# Shaping a nanobody against a LytTR domain

The surface covered by this nanobody lies on a LytTR family DNA-binding domain-containing protein from Bacillales. It combines loops, short stretches of strand and helical residues, with greasy side chains set among charged ones. All structures and binding effects described here come from computation, and nothing has been measured.

Target sequence: MTVKTEDKTLFINPEDIDYIEGAEGKVNIHFNNESFKADYTLNELEEKLKVYGFYRCHRSYIINLQKVTEMITWSKNSYSIKIDGLENTFVPLSRNRVKEIQGYFNSHTVQFTEN

Starting nanobody: QVQLVESGGGSVQAGGSLRLSCAASGVTFFLVKMGWFRQAPGKQREFVAAITGNGGKTYYADSVKGRFTITRDNAKNTMYLQMDSLKPEDTAVYYCNAVILTESGDLNNYWGQGTQVTVSS

The predicted pose of the binder on its target:
Amino acid sequence: MTVKTEDKTLFINPEDIDYIEGAEGKVNIHFNNESFKADYTLNELEEKLKVYGFYRCHRSYIINLQKVTEMITWSKNSYSIKIDGLENTFVPLSRNRVKEIQGYFNSHTVQFTEN
Amino acid sequence: QVQLVESGGGSVQAGGSLRLSCAASGVTFFLVKMGWFRQAPGKQREFVAAITGNGGKTYYADSVKGRFTITRDNAKNTMYLQMDSLKPEDTAVYYCNAVILTESGDLNNYWGQGTQVTVSS
Repeated sequence: MTVKTEDKTLFINPEDIDYIEGAEGKVNIHFNNESFKADYTLNELEEKLKVYGFYRCHRSYIINLQKVTEMITWSKNSYSIKIDGLENTFVPLSRNRVKEIQGYFNSHTVQFTEN
Repeated sequence: QVQLVESGGGSVQAGGSLRLSCAASGVTFFLVKMGWFRQAPGKQREFVAAITGNGGKTYYADSVKGRFTITRDNAKNTMYLQMDSLKPEDTAVYYCNAVILTESGDLNNYWGQGTQVTVSS
């Protein structure tokens, strides 16, 4: 797929994208242990990437569902998603998405904590 | 709209083999993961095996690891479970499962009707 930045248009394989982060008015695409600023909103990238299995897990984050490994429960209202190969990255998961993500993981062996 | 149709179930002697198939139709957006669950009489449904939509990762319950192999034919949206070295304790109804990302951005689970596998000693 192609992605516009301020300076150029990049060709990116969707399979290489790990997650997308919106912070401080910037939208960053994380892939290949690198990141770059994208000239798109999170809403625009959500629409472009849905066809490749990307999921808006939080108002500020989009994850590649094919790379997720586990959900971590920190407290009653604090949850994270882990991504394969990214040991130091904890992607926030919105509480209203927990049920769907629990359903996703219940399709293999590991049970997850309550809400 | 989304339909999962299992086939390949039947009866075999212990030590025998069966191959289950699950064909997915009506997938309108993105098939994230497919898997097999089973339920023996009087027991809770249990996980057997799963494969991601891109075929990149497979998962197996400890009780079937090394004996069962899950594969996927992307062109046919069909998943297979090769079951070798079958034991009487593998006797159950086997259900196909699919996790699909919808156009609206939600994750939905779908289930097939089940196919009976019976392993006699």

Residues are numbered sequentially along each chain, without an antibody numbering scheme. Each round mutates the nanobody and compares the result with the working design, the best one so far.

1. F29Y and D106S are predicted to be tolerated, with no clear gain, so neither is kept. In CDR1, Phe29 rests on target Lys50 and Val51, while tyrosine keeps only Val51. In CDR3, Asp106 pairs with target Arg97 but sits near the like-charged Glu100. Serine trades both the attraction and the repulsion for a hydrogen bond to Glu100.

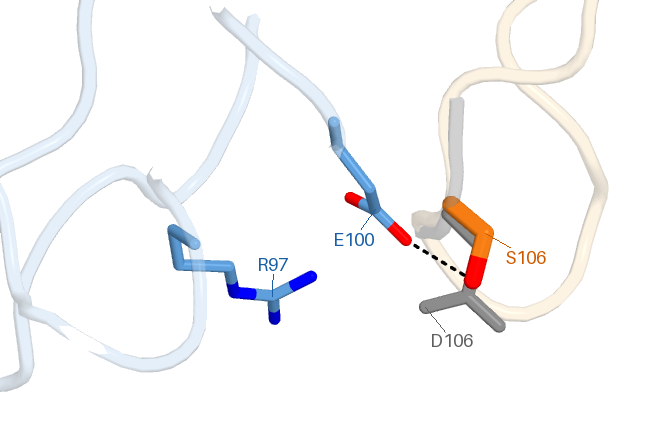
D106S beside target Arg97 and Glu100, with the old side chain gray, the new one orange and target residues blue. In every panel, a dashed line is a polar contact in that particular model; the text counts only contacts that most of the models share.

2. G53S with L107F is expected to reduce affinity. The nanobody's Gly53, in CDR2, only grazes target Gln66, whereas its Leu107, in CDR3, lies against target Tyr55 and Leu65. The variant has no reliable pose, leaving the cause unclear.

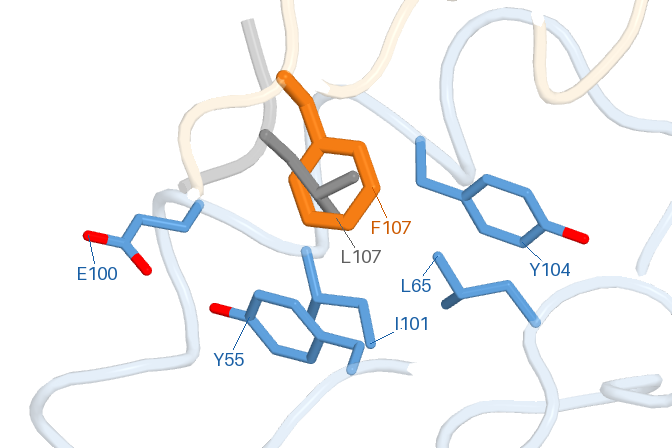
L107F among target Tyr55, Leu65, Glu100, Ile101 and Tyr104.

3. Combining N97E and L101P is predicted to be severely damaging, and no dependable pose emerges. The nanobody's Asn97 hardly reaches target Ser107, but its Leu101 covers target Lys50 and Gly53. Proline could shrink that contact and constrain CDR3, though the added charge may also matter.

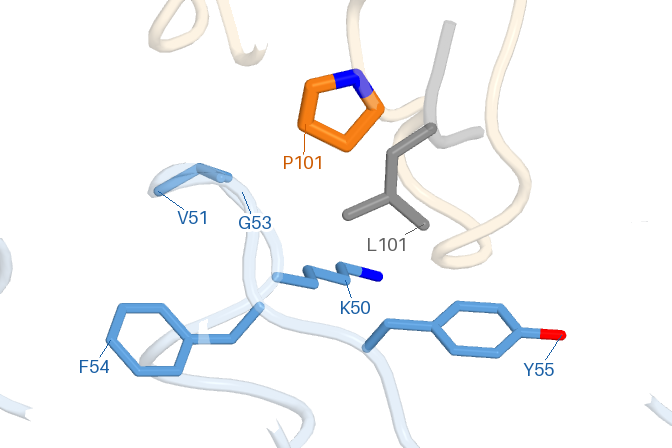
L101P near target Lys50, Gly53 and Tyr55.

4. G53S, G56K and D106S are expected to enhance affinity, and all three enter the working design. In CDR2, Ser53 hydrogen-bonds to target Gln66, and Lys56 forms a salt bridge with target Glu15 where glycine had no steady partner. Ser106 again bonds to target Glu100, while the nanobody's Gly105 loses its backbone bond to target Arg97. The new polar contacts plausibly help, but their shares cannot be separated.

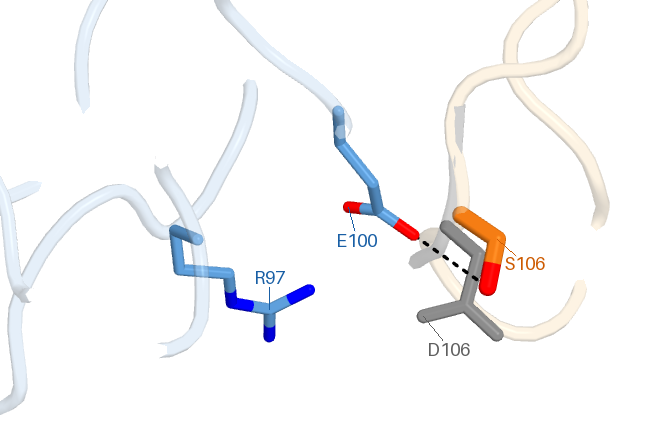
D106S with target Arg97 and Glu100.

5. A large drop in affinity is expected from F30Y, Y59F and L107V. The nanobody's Phe30 spreads over target Val51, Tyr52, Gly53 and Gln66, and its Tyr59 leans on target His108. Valine may be too short to replace Leu107 against target Tyr55, Leu65 and Glu100, but there is no trustworthy pose to check.

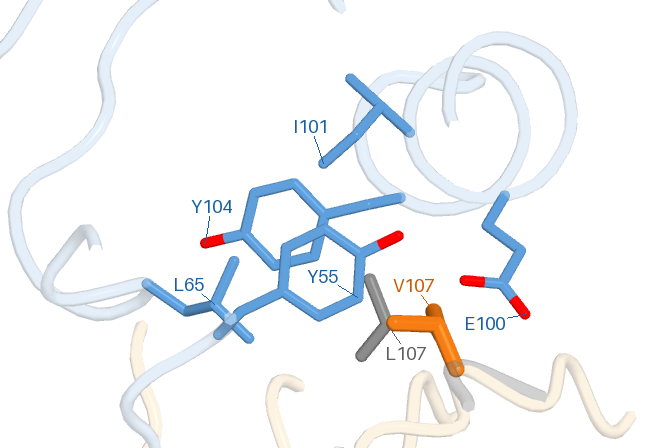
L107V, overlaid on the earlier pose, near target Tyr55, Leu65 and Glu100.

6. F30H, V32I and S106T are predicted to be highly damaging, and the variant cannot be placed confidently. Histidine makes the ring at position 30 more polar. Isoleucine adds bulk where Val32 meets target Leu65 and Tyr104, as does threonine where Ser106 bonds to target Glu100. Any of these could disturb the fit.

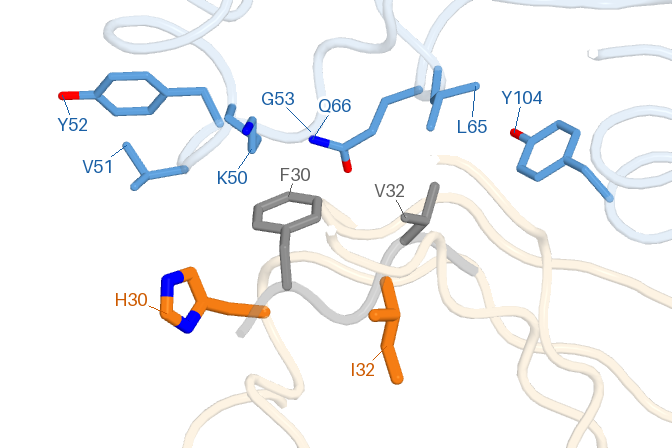
F30H and V32I, overlaid on the earlier pose, near target Val51, Tyr52, Leu65 and Tyr104.

7. Together, F29W, T52N and G105A are expected to reduce affinity sharply. The nanobody's Phe29 lies on target Lys50 and Val51, while its Thr52 and Gly105 only brush the target. With no convincing pose, the contacts offer no explanation, although replacing glycine can restrict a loop's shape.

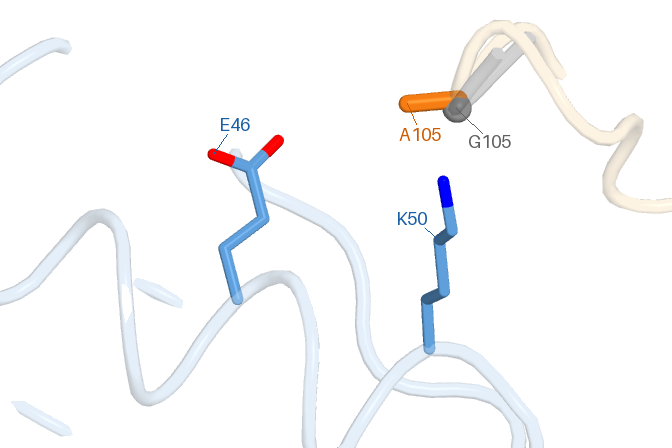
G105A near target Glu46 and Lys50.

8. The pair K57N and L107Q is predicted to be very damaging, and its pose is uncertain. Asparagine cannot reproduce the salt bridge from Lys57 to target Asp84. Glutamine brings a polar amide to the position facing target Tyr55 and Leu65, probably a poor match for that greasy patch.

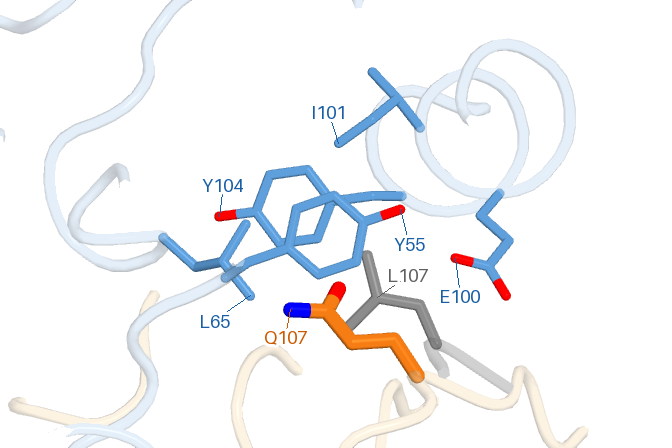
L107Q, overlaid on the earlier pose, among target Tyr55, Leu65 and Glu100.

9. L31I and K57L are predicted to be advantageous, and both are carried forward. Position 31 has no steady target contact before or after. Leu57 gives up the salt bridge and settles against target Lys67 and Asp84, suggesting that packing can replace charge pairing here. The nanobody's Ser53 now bonds to target Gln66 through backbone, and its Asn54 loses a bond to that residue.

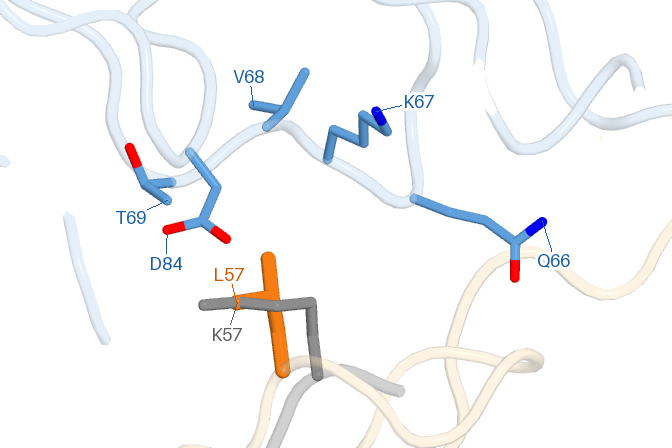
K57L beside target Lys67 and Asp84.

10. With T52L and L101Y, affinity is expected to fall steeply. Leu52 lies on target Gln66, as threonine did. Tyr101 keeps target Lys50, leaves Gly53 and reaches Phe54 and Tyr55, bonding to the Phe54 backbone. The nanobody's Leu57 slips off target Lys67, hinting that the larger side chains shift the fit.

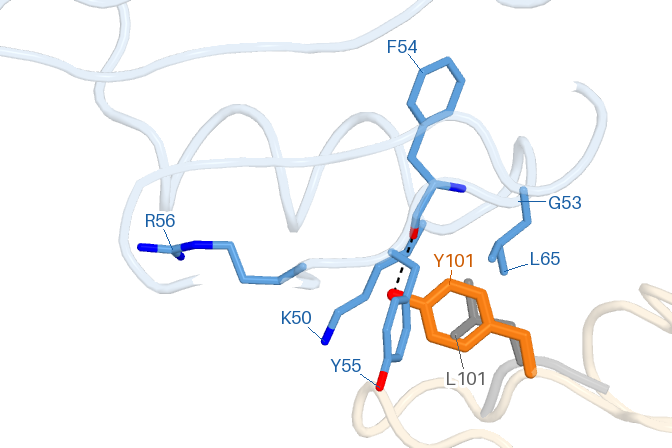
L101Y among target Lys50, Gly53, Phe54 and Tyr55.

11. F30R and G105K are predicted to be damaging. Arg30 bonds to the backbone of target Val51 but loses phenylalanine's packing on target Gly53 and Gln66, and the nanobody's Thr52 also leaves Gln66. Lys105 gains salt bridges to target Glu46 and Glu47, which apparently fail to compensate.

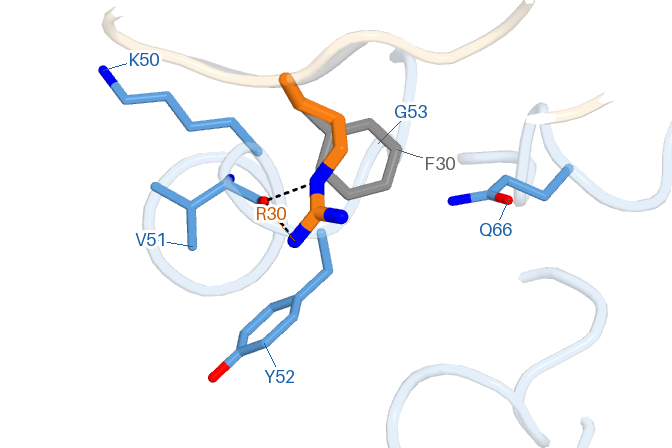
F30R near target Val51, Tyr52, Gly53 and Gln66.

12. Reduced affinity is expected for E103M, S106N and L107F. Met103 keeps the backbone bond to target Lys50 and adds contact with Val51, while Asn106 loses serine's bond to target Glu100. Phe107 extends to target Ile101, Gly103 and Tyr104, but the nanobody's Phe29 and Val32 lose target Val51 and Leu65, respectively. The bigger ring may lever CDR1 away.

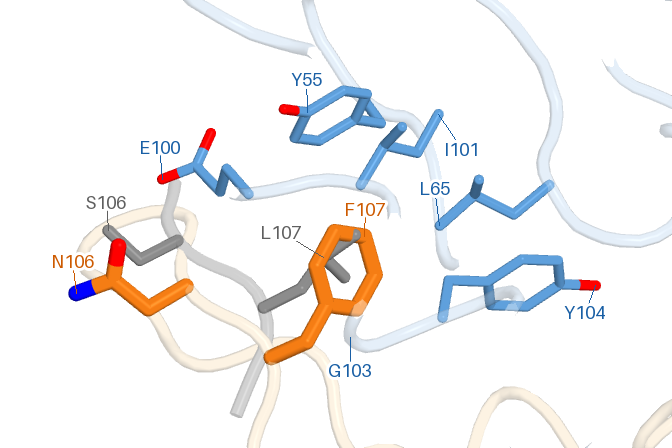
L107F and S106N near target Tyr55, Leu65, Glu100 and Tyr104.

13. T102L plus G105R is expected to reduce affinity. Leu102 loses threonine's faint contact with target Lys50. Arg105 pairs with target Glu46 and Glu47 but brings positive charge close to Lys50, and the nanobody's Leu101 and Glu103 both let go of that lysine. Reaching the acidic pair may cost more than it returns.

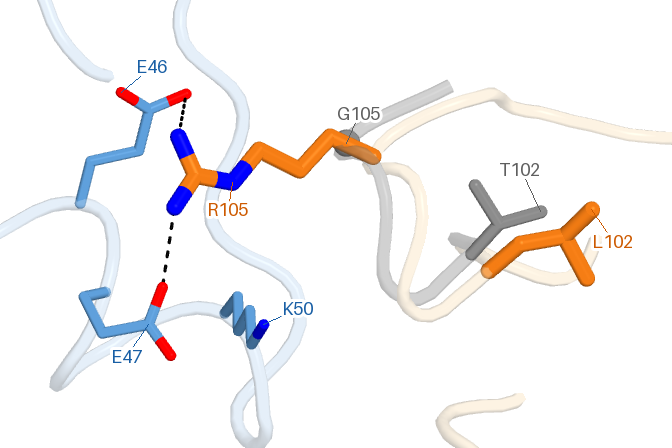
G105R and T102L near target Glu46, Glu47 and Lys50.

14. A50S and E103R are predicted to be tolerated, and the working design stays as it is. Ser50 drops alanine's marginal contact with target His108. Arg103 retains the bond to target Lys50 despite the charge reversal, as suits a contact made through backbone.

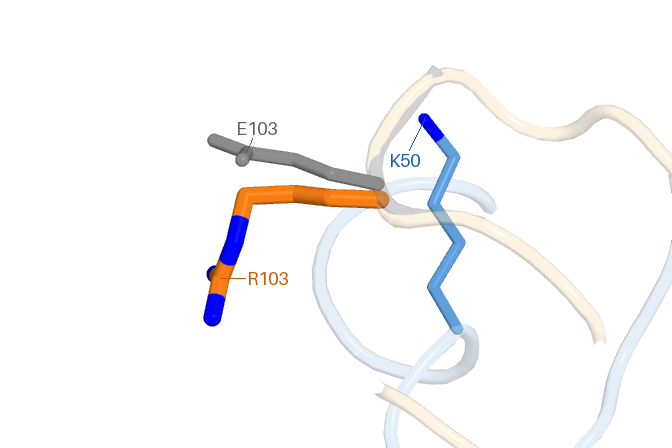
E103R beside target Lys50.

15. Introducing S53G and S106P is predicted to be damaging. The nanobody's restored Gly53 keeps the backbone bond to target Gln66, but Pro106 has no hydroxyl for target Glu100. The nanobody's Lys33 and Tyr59 also lose target His108, and its Leu101 leaves target Lys50, perhaps because proline reshapes CDR3.

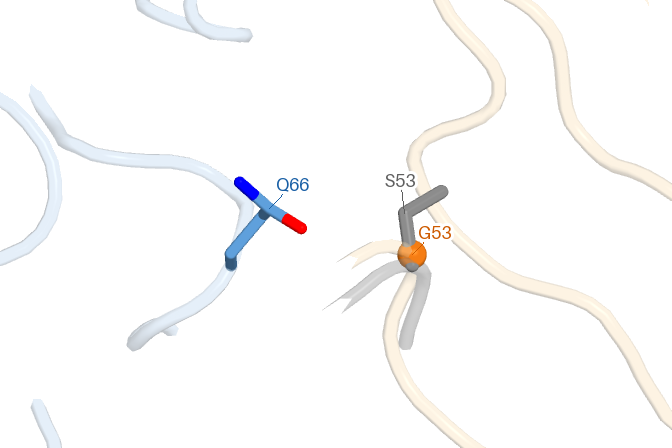
S53G beside target Gln66.

16. F29D and V32A are expected to enhance affinity, and both join the working design. Asp29 abandons phenylalanine's contact with target Val51, while Ala32 keeps target Leu65 but no longer touches Tyr104. In CDR3, Leu101 now reaches target Leu65, and Gly105 regains its backbone bond to target Arg97. Trimming CDR1 may let CDR3 sit closer.

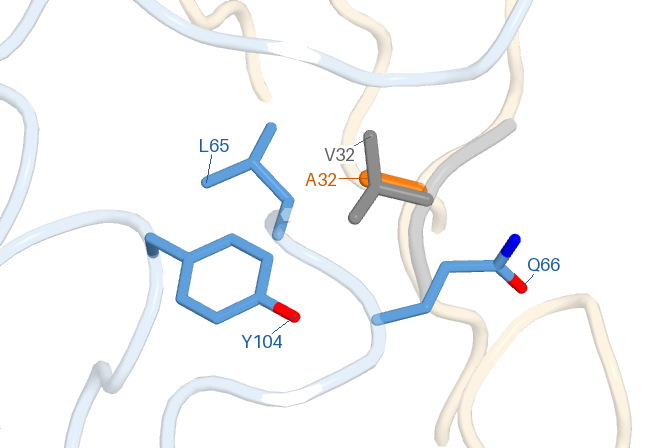
V32A near target Leu65, Gln66 and Tyr104.

17. E103Q with L107R is predicted to be strongly damaging, leaving no credible pose. Glu103 bonds to target Lys50 through backbone, which glutamine could also do. Arginine is the likelier culprit, since it puts a charge where Leu107 meets the hydrophobic target residues Tyr55 and Leu65.

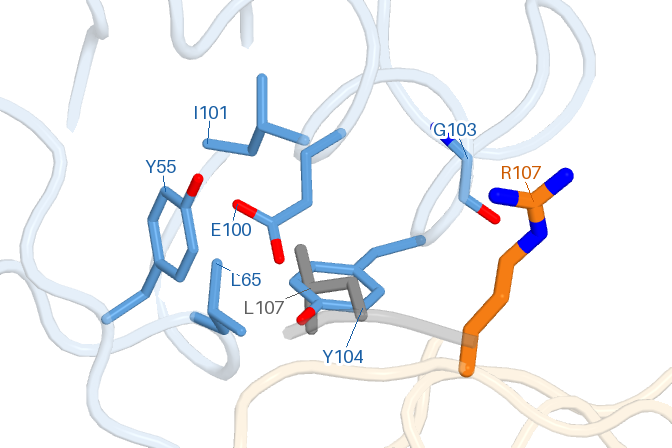
L107R among target Tyr55, Leu65, Glu100 and Tyr104.

The best design overall comes from round 16 and carries F29D, L31I, V32A, G53S, G56K, K57L and D106S. It is predicted to bind far better than the starting nanobody, with moderate confidence in the modelled interface.

Final nanobody: QVQLVESGGGSVQAGGSLRLSCAASGVTDFIAKMGWFRQAPGKQREFVAAITSNGKLTYYADSVKGRFTITRDNAKNTMYLQMDSLKPEDTAVYYCNAVILTESGSLNNYWGQGTQVTVSS

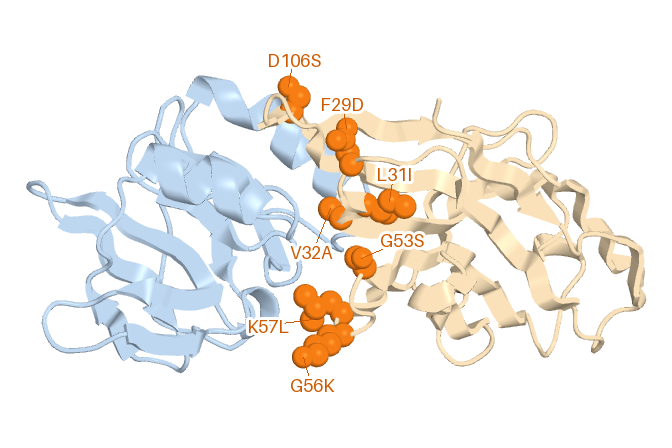
The final complex, with the target pale blue, the nanobody pale orange and side chains that differ from the start as orange spheres.

So what does this target want? The predictions favor hydrophobic side chains of the right size: Phe30 on target Tyr52, Gly53 and Gln66, Leu101 on target Lys50, Gly53 and Leu65, and Leu107 on target Tyr55, Leu65 and Glu100. Every round that replaces one of these three fares worse, although always alongside other mutations.

Around that core, the nanobody's Lys33 and Val99 hold target Tyr104, its Tyr59 and framework Phe47 meet target His108, and its Leu57 rests on target Lys67 and Asp84. Backbone bonds run from nanobody residues 54, 103 and 105 to target Gln66, Lys50 and Arg97, respectively. The favored design has a small alanine at 32, glycine at 105 and serine at 106, and needs no ring at 29. The early bonds from Ser53, Lys56 and Ser106 are not evident in the final model, so their value is less certain.

The predictions argue against proline at 101 or 106, against resizing Leu107 or making it polar, and against long basic side chains at 105, whose new salt bridges come with lost contacts elsewhere.